# Design review: a minibinder against ribosomal protein bS16

Target, small ribosomal subunit protein bS16 from the Microgenomates group: MALRIKLSRIGRTNDPKYRIIVAEAKSKRNTKYVDKIGFYDPIPNPHVLTVNSEKLAYWLSKGAQLTEGTSKLLKKHAKATAISA

Starting design, an 82-residue minibinder: QSTEDLLDAFEFLLVSGSSITDLITIVLQFDSEDDFERILKIMIKNGSATKVATDIFDFLAKNNLDKYDTFKAAFIRVKESQ

A model of the two together, with the target as the first chain:
């Protein structure tokens, strides 16, 4: 079972919005997913990033792999949050 | 599942104020002293090492004595290196 935690574009051209989803690695469609675990809106300031922590921890415990884009987003958010705290 | 991704997720959850249950779920994916040292260093970097480590020790003592011993060994090694 090759599951990925990835960003799925749900916004229109010039209106990027993303759902954070768990999907099979072989899936070629952004709308096909096993679970939804969050939402990312880069447009507002500050950006909106909502992640269901229980779901994130659960799917990682089941072997799901973060895509590079998702990993970088989480890492960037962690750095920004740590500075503000 | 890459170790780096798990560590990045752990740090994200830690700084986001996630429950100890969610943090422990990630910690349970590790089983080596070296990996537990990296977890502990992330907690120290973020100013939460004593509180979170106590909760992890309490959980492991009740639920997984082998990981408890390994985590304890990592904890001692990190303390000696500080």
């Amino acid at each position: 079972m090759a599951l990925r935690i990835k960003l799925s574009r749900i916004g229109r051209t010039n209106d990027p919005k993303y759902r954070i989803i768990v999907a099979e690695a072989k899936s070629k469609r952004n709308t096909k997913y096993v679970d939804k675990i969050g939402f990312y809106d880069p447009i507002p300031n500050p950006h909106v990033l909502t992640v269901n922590s229980e779901k994130l921890a659960y799917w990682l415990s089941k072997g799901a792999q973060l895509t590079e884009g998702t990993s970088k987003l989480l890492k960037k958010h962690a750095k920004a949050t740590a500075i503000s705290a | 599942q890459s170790t780096e991704d798990l560590l990045d997720a752990f740090e994200f959850l830690l700084v986001s104020g996630s429950s100890i249950t969610d943090l422990i779920t990630i910690v349970l994916q590790f089983d080596s002293e070296d990996d537990f040292e990296r977890i502990l260093k992330i907690m120290i970097k973020n100013g939460s090492a004593t509180k979170v480590a106590t909760d992890i020790f309490d959980f492991l003592a009740k639920n997984n004595l082998d990981k408890y011993d390994t985590f304890k060994a990592a904890f001692i090694r990190v303390k000696e290196s500080q």

The site is a largely helical face of the target, with strand residues L49 and V51 at one side and loop residue L66 at another. The binder meets it with its first two helices. From helix 1, F12 sits among the target's L49, V51, L56, L74 and H77, flanked by L13 and V15, while D5, L6 and D8 meet target L66, L60 and K75 respectively. From helix 2, D22, T25, I26 and Q29 follow the target helix that runs from S53 to S61.

All structures and binding outcomes here are computed, not measured. Each candidate is compared with the parent sequence, meaning the best design up to that point, and every substitution is in the binder.

## A9L

Within the binder, the A9L change sharply decreases its predicted affinity for the target. A9, in helix 1, only grazes target L60, and with leucine there the model cannot place the binder reliably. The neighborhood is hydrophobic, so the likely problem is lack of room. The parent sequence stays.

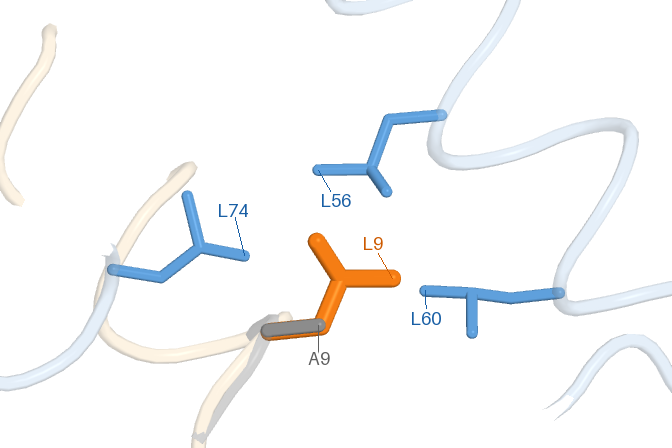
A9L overlaid on the parent's pose near target L56, L60 and L74, with the old side chain gray, the new one orange and target residues blue. Here and below, any dashes link polar atoms that lie close in one sampled model; some don't hold up in repeat predictions, and the text doesn't count them.

## A9M and F12L

The predicted binding outlook for A9M with F12L is strongly negative. No dependable complex emerges, and neither substitution is kept. Methionine is flexible but still much larger than A9, while leucine removes the aromatic ring that F12 sets among the target's hydrophobic side chains. Crowding, underfilling or both could be responsible.

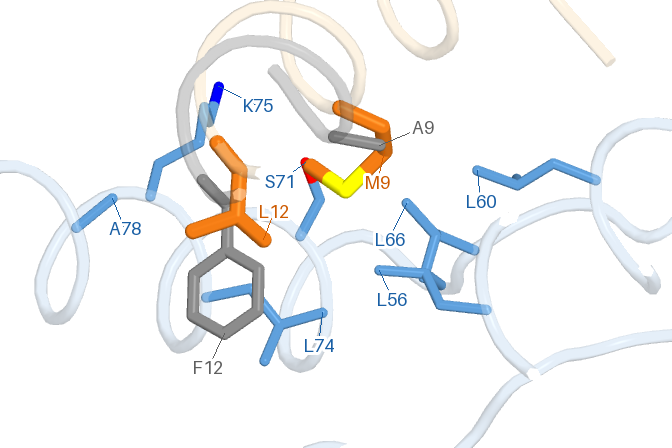
A9M and F12L, with target L56, L60, L66, L74 and A78 among the residues shown.

## L6W

The L6W change is predicted to hurt binding badly. L6, in helix 1, rests against target L60 in the parent, whereas the tryptophan candidate has no well-defined binding mode. A broad, rigid ring system may be too much for a space that suits leucine. L6 stays.

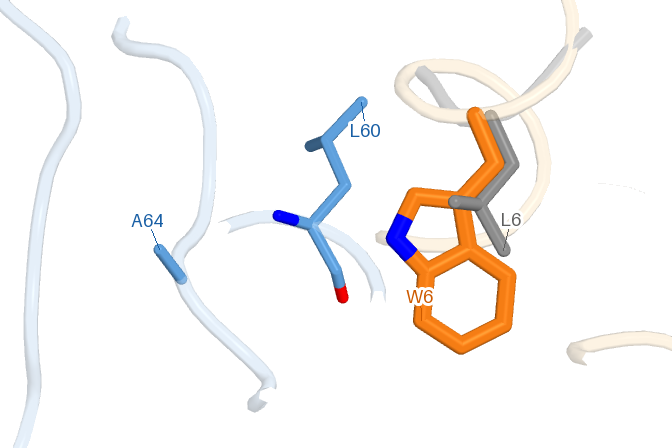
L6W beside target L60 and A64.

## A9V and I26K

Together, A9V and I26K greatly lower the binder's expected affinity. The model finds no convincing arrangement, and both are dropped. Valine adds branched bulk at position 9. Lysine puts a charge where I26, in helix 2, lies against the nonpolar A57 and L60 of the target. Either could disrupt the fit.

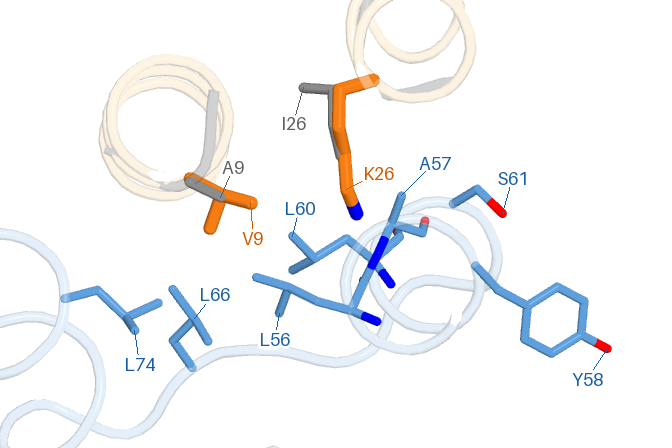
A9V and I26K overlaid on the parent's pose, near target L56, A57, L60 and L74.

## V15Y and I26N

For V15Y with I26N, the computed outlook is very poor. The binder's position becomes uncertain, so the parent stands. V15, in helix 1, normally meets the small side chains of target A78 and T81, where tyrosine may be oversized. Asparagine brings a polar amide to the nonpolar contact at position 26. Their effects cannot be separated.

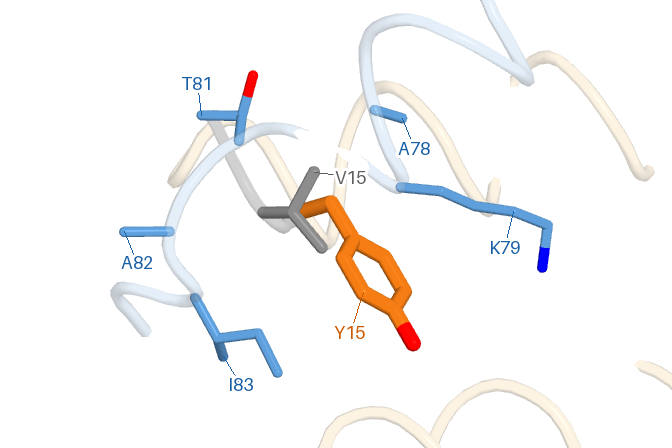
V15Y near target A78, T81 and A82.

## S2P and I26V

The S2P and I26V pair is predicted to help binding. S2, in the binder's N-terminal loop, has no consistent target contact, while P2 brushes target Q65. V26 keeps the contact with target A57 but gives up the one with L60.

Proline may steady the start of helix 1, and valine, still hydrophobic but smaller, may let helix 2 settle more comfortably. The contacts do not reveal which matters. Both substitutions enter the parent sequence, in which binder D5 now also hydrogen bonds to target S71.

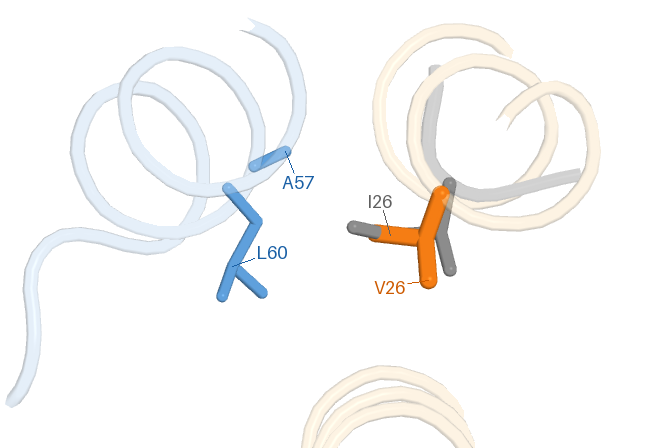
I26V beside target A57 and L60.

## D5Q and S18N

Combining D5Q with S18N decreases the binder's modelled affinity. Q5 still touches target L66 and S71, but its hydrogen bond goes to the L66 backbone, and binder D8 takes over the bond to S71. In the loop after helix 1, N18 turns a faint contact with target S53 into a closer, hydrogen-bonded one.

Meanwhile, binder D22 loses its hold on target E54, including the backbone hydrogen bond. The new polar contacts may come at the expense of how helix 2 sits. Neither substitution is retained.

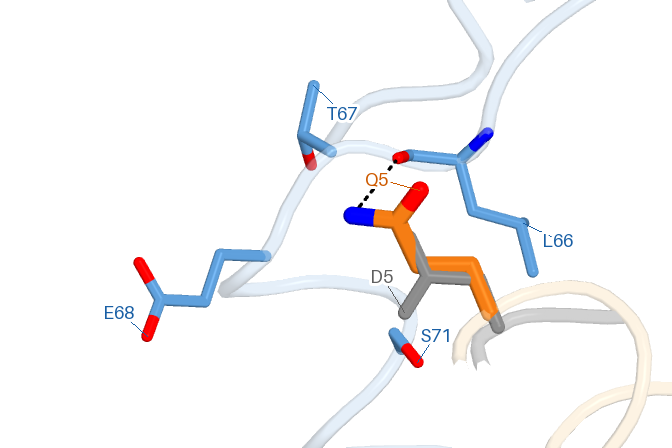
D5Q near target L66, T67, E68 and S71.

## V15M and Q29Y

The predicted outlook for V15M with Q29Y is strongly unfavorable. Methionine lengthens the side chain facing target A78 and T81, and tyrosine replaces the helix 2 glutamine next to target S61 with a large ring. No reliable complex results. Added bulk at either spot could be the cause, and the parent is unchanged.

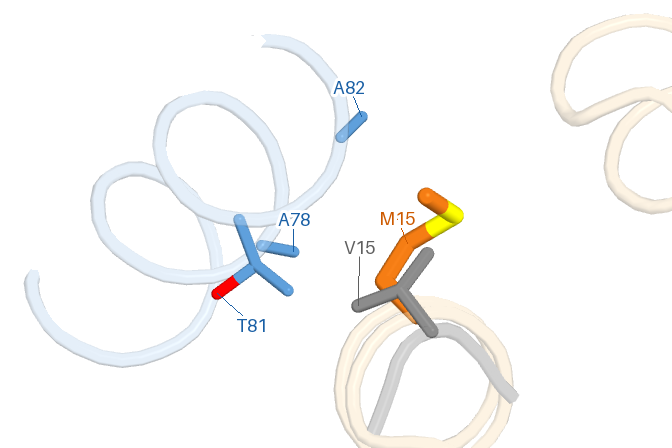
V15M near target A78, T81 and A82.

## E11D

The E11D change is predicted to be neutral for binding. Both acids make only glancing contact with target A78 from helix 1. Shortening this peripheral side chain while keeping its charge appears to matter little, and E11 remains.

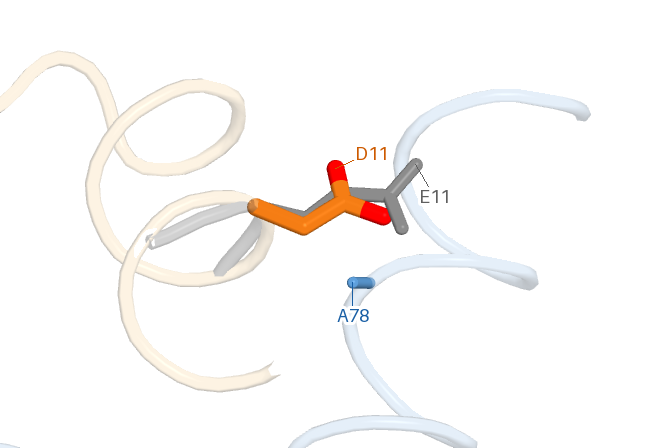
E11D beside target A78.

## D5L and F12L

Within the binder, D5L and F12L together cause a large drop in predicted affinity. The model no longer settles on a binding mode. Leucine at position 5 cannot make the side-chain hydrogen bond to target S71, and position 12 again loses its ring. F12L is common to two heavy losses, which makes it suspect, but it is not tested alone. Both are discarded.

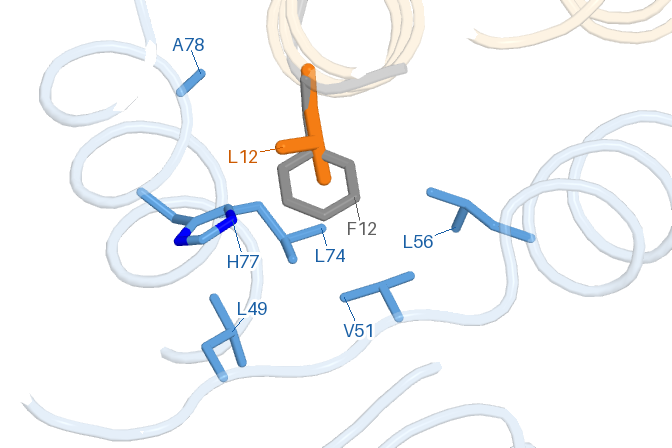
F12L among target L49, V51, L56, L74, H77 and A78.

## D22L

The computed binding outlook for D22L is negative. Leucine touches the same target residues as aspartate, S53, E54 and A57, but cannot hydrogen bond to S53 or the E54 backbone. That stretch begins a target helix, where exposed backbone NH groups suit a carboxylate, so the lost bonds plausibly explain the decline. Binder D8 gains a hydrogen bond to target S71 without making up the difference. D22 stays.

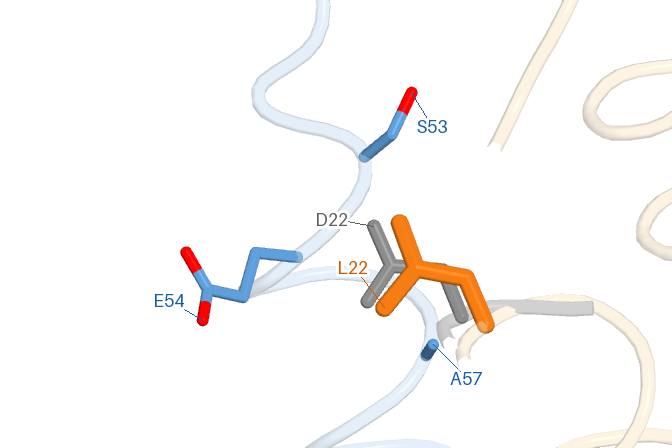
D22L against target S53, E54 and A57.

## L6F and E11M

The L6F and E11M pair is expected to hurt binding. F6 preserves the contact with target L60, M11 engages target A78 more fully than glutamate does, and binder D8 again bonds to target S71. These contacts do not account for the loss, though a ring at position 6 may fit awkwardly, as L6W also suggests. The parent is kept.

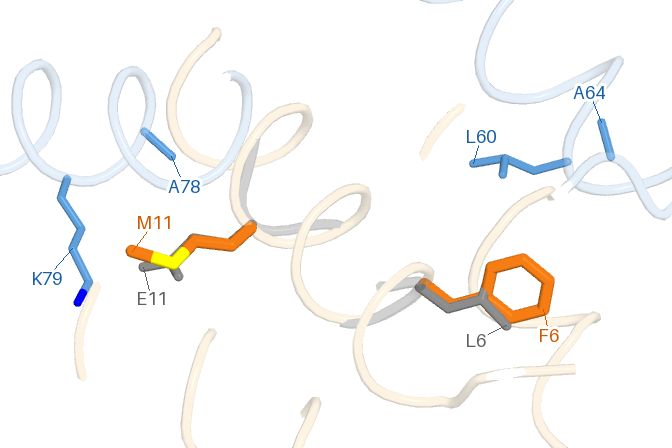
L6F and E11M with target L60, A64, A78 and K79.

## D5G

Within the binder, the D5G change increases its predicted affinity for the target. D5 lies against target L66 and hydrogen bonds to S71, whereas glycine just skims them. Binder D8 picks up the S71 bond, and binder Q29 now reaches target L60 as well as S61.

Glycine usually costs helix stability, but here removing the side chain may let the binder sit closer and spare a charge from lying against leucine. The D8 bond is unlikely to be the whole explanation, since it also appears in candidates predicted to bind less well. D5G joins the parent sequence.

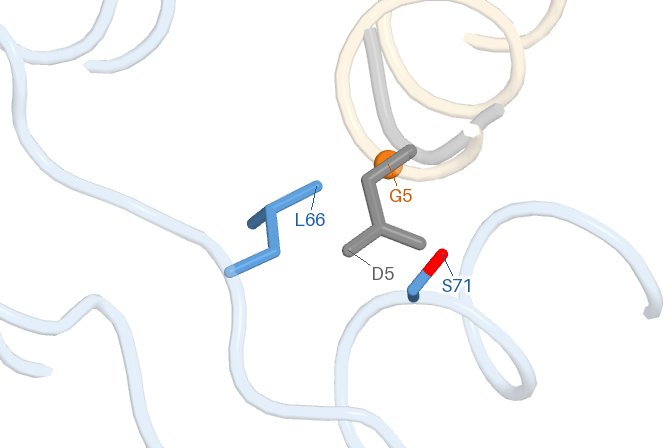
D5G near target L66 and S71.

## F12Y and T25N

For F12Y with T25N, the predicted outlook is unfavorable. Y12 keeps target L49, V51 and L74 but loses L56 and H77. In helix 2, N25 trades the close contact of threonine with target A57 for light ones with A57 and S61. Binder D22 loses its hydrogen bonds to target S53 and E54, while binder S18 gains one to S53.

The tyrosine hydroxyl may shift the ring within a mostly nonpolar pocket, though T25N could equally be loosening helix 2. Neither is carried forward.

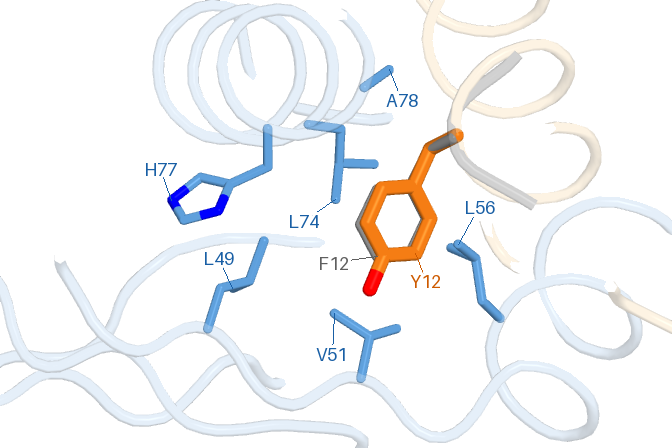
F12Y among target L49, V51, L56, L74, H77 and A78.

## F12D and Q29R

The F12D and Q29R pair is predicted to hurt binding severely. The model yields no trustworthy placement, and the parent stands. Aspartate puts a short, charged group into the hydrophobic pocket that F12 fills, which is the likelier culprit on chemical grounds. A contribution from arginine beside target L60 and S61 cannot be excluded.

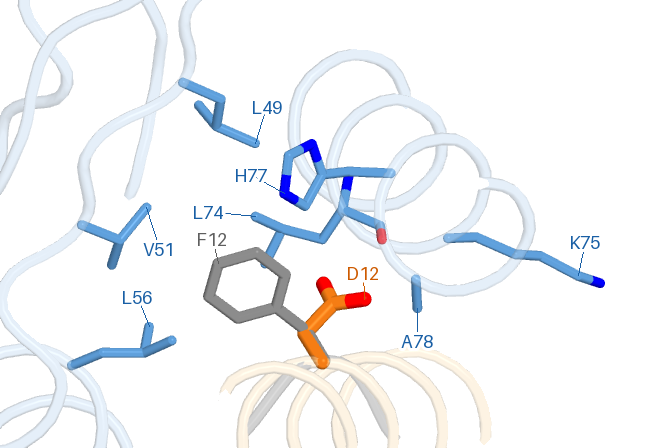
F12D overlaid on the parent's pose, near target L49, V51, L56, L74 and H77.

## F12R and V15S

Together, F12R and V15S steeply reduce the binder's computed affinity. The bound arrangement is again unresolved. Arginine offers the pocket length but also a charge that is costly to bury, and serine shrinks and polarizes the surface facing target A78 and T81. Both remove hydrophobic character from helix 1, and both are dropped.

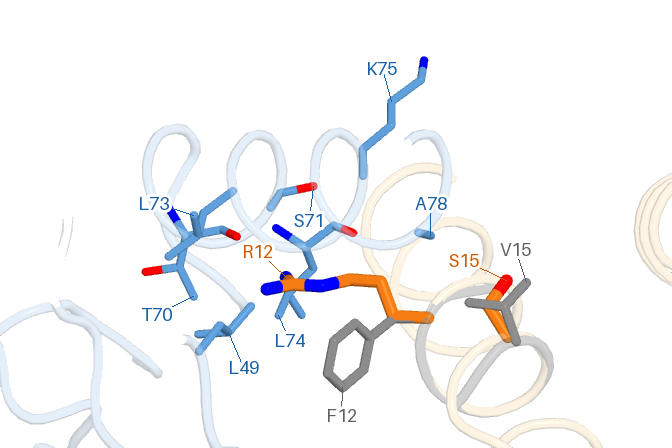
F12R and V15S overlaid on the parent's pose, near target L49, L74, K75 and A78.

## Q29D

The predicted binding outlook for Q29D is strongly negative. The binder still docks, but the firm contacts of Q29 with target L60 and S61 become marginal. Aspartate is probably too short to cover them, and it brings a negative charge close to a leucine. Q29 stays.

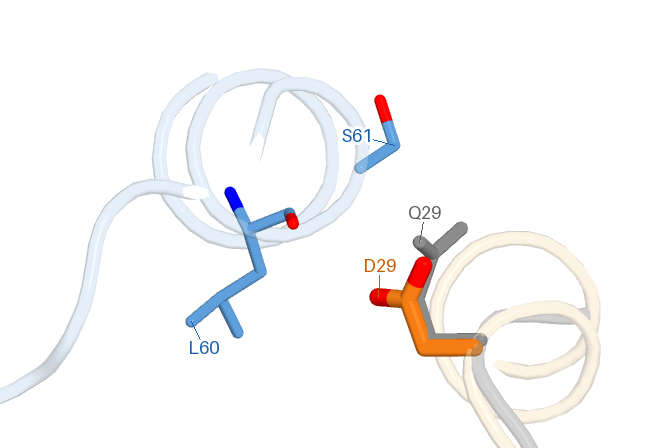
Q29D beside target L60 and S61.

## Q29K

The Q29K change is expected to be neutral for binding. Lysine maintains the contacts with target L60 and S61, and the hydrogen bond to target S53 passes from binder D22 to binder S18. Set beside Q29D, this suggests that position 29 needs reach and can accept a positive charge on a flexible chain. With no predicted gain, the parent keeps glutamine.

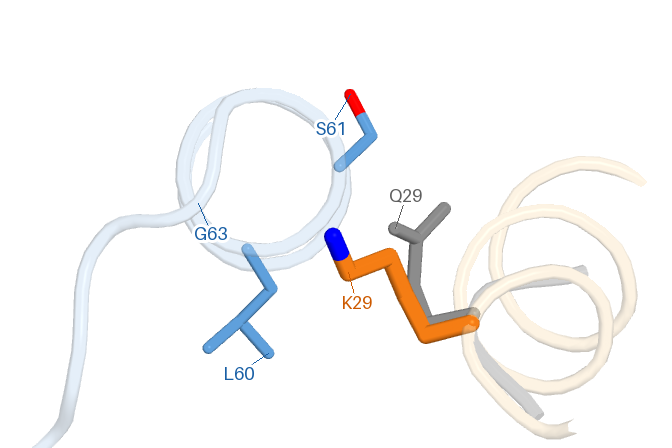
Q29K near target L60, S61 and G63.

## The resulting design

The best design overall carries S2P, D5G and I26V: QPTEGLLDAFEFLLVSGSSITDLITVVLQFDSEDDFERILKIMIKNGSATKVATDIFDFLAKNNLDKYDTFKAAFIRVKESQ

Its interface is modelled with confidence, and its predicted binding is far better than that of the starting design.

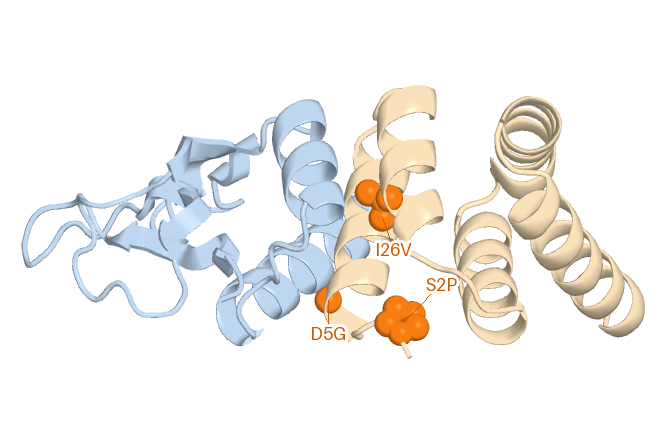
The final complex, with the target pale blue, the binder pale orange and the side chains that differ from the start as orange spheres.

## What this target wants from a binder

The predictions favor a hydrophobic helix 1 centered on F12, in the pocket formed by target L49, V51, L56, L74 and H77. Every candidate that replaces this phenylalanine is predicted to bind less well, although each also carries a second substitution. Around it, medium-sized aliphatic residues carry the interface: L6 against target L60, L13 against S53 and L56, and V15 against A78 and T81.

Small residues are favored nearby, with alanine at binder position 9 and glycine at position 5. D8 supplies a hydrogen bond to target S71 and a contact with K75, while position 11 accepts either acid.

On helix 2, the predictions favor D22 for hydrogen bonding at target S53 and E54, and compact T25 and V26 against A57, though the benefit of valine is seen only together with S2P. Position 29 needs a long, flexible side chain, glutamine or lysine, to reach target L60 and S61.

The clearest things to avoid are extra bulk at binder positions 6 and 9, a nonpolar residue at 22 and a short acid at 29. Paired substitutions also argue, less directly, against charged or polar residues at 12 and 26, and against moving far from valine at 15.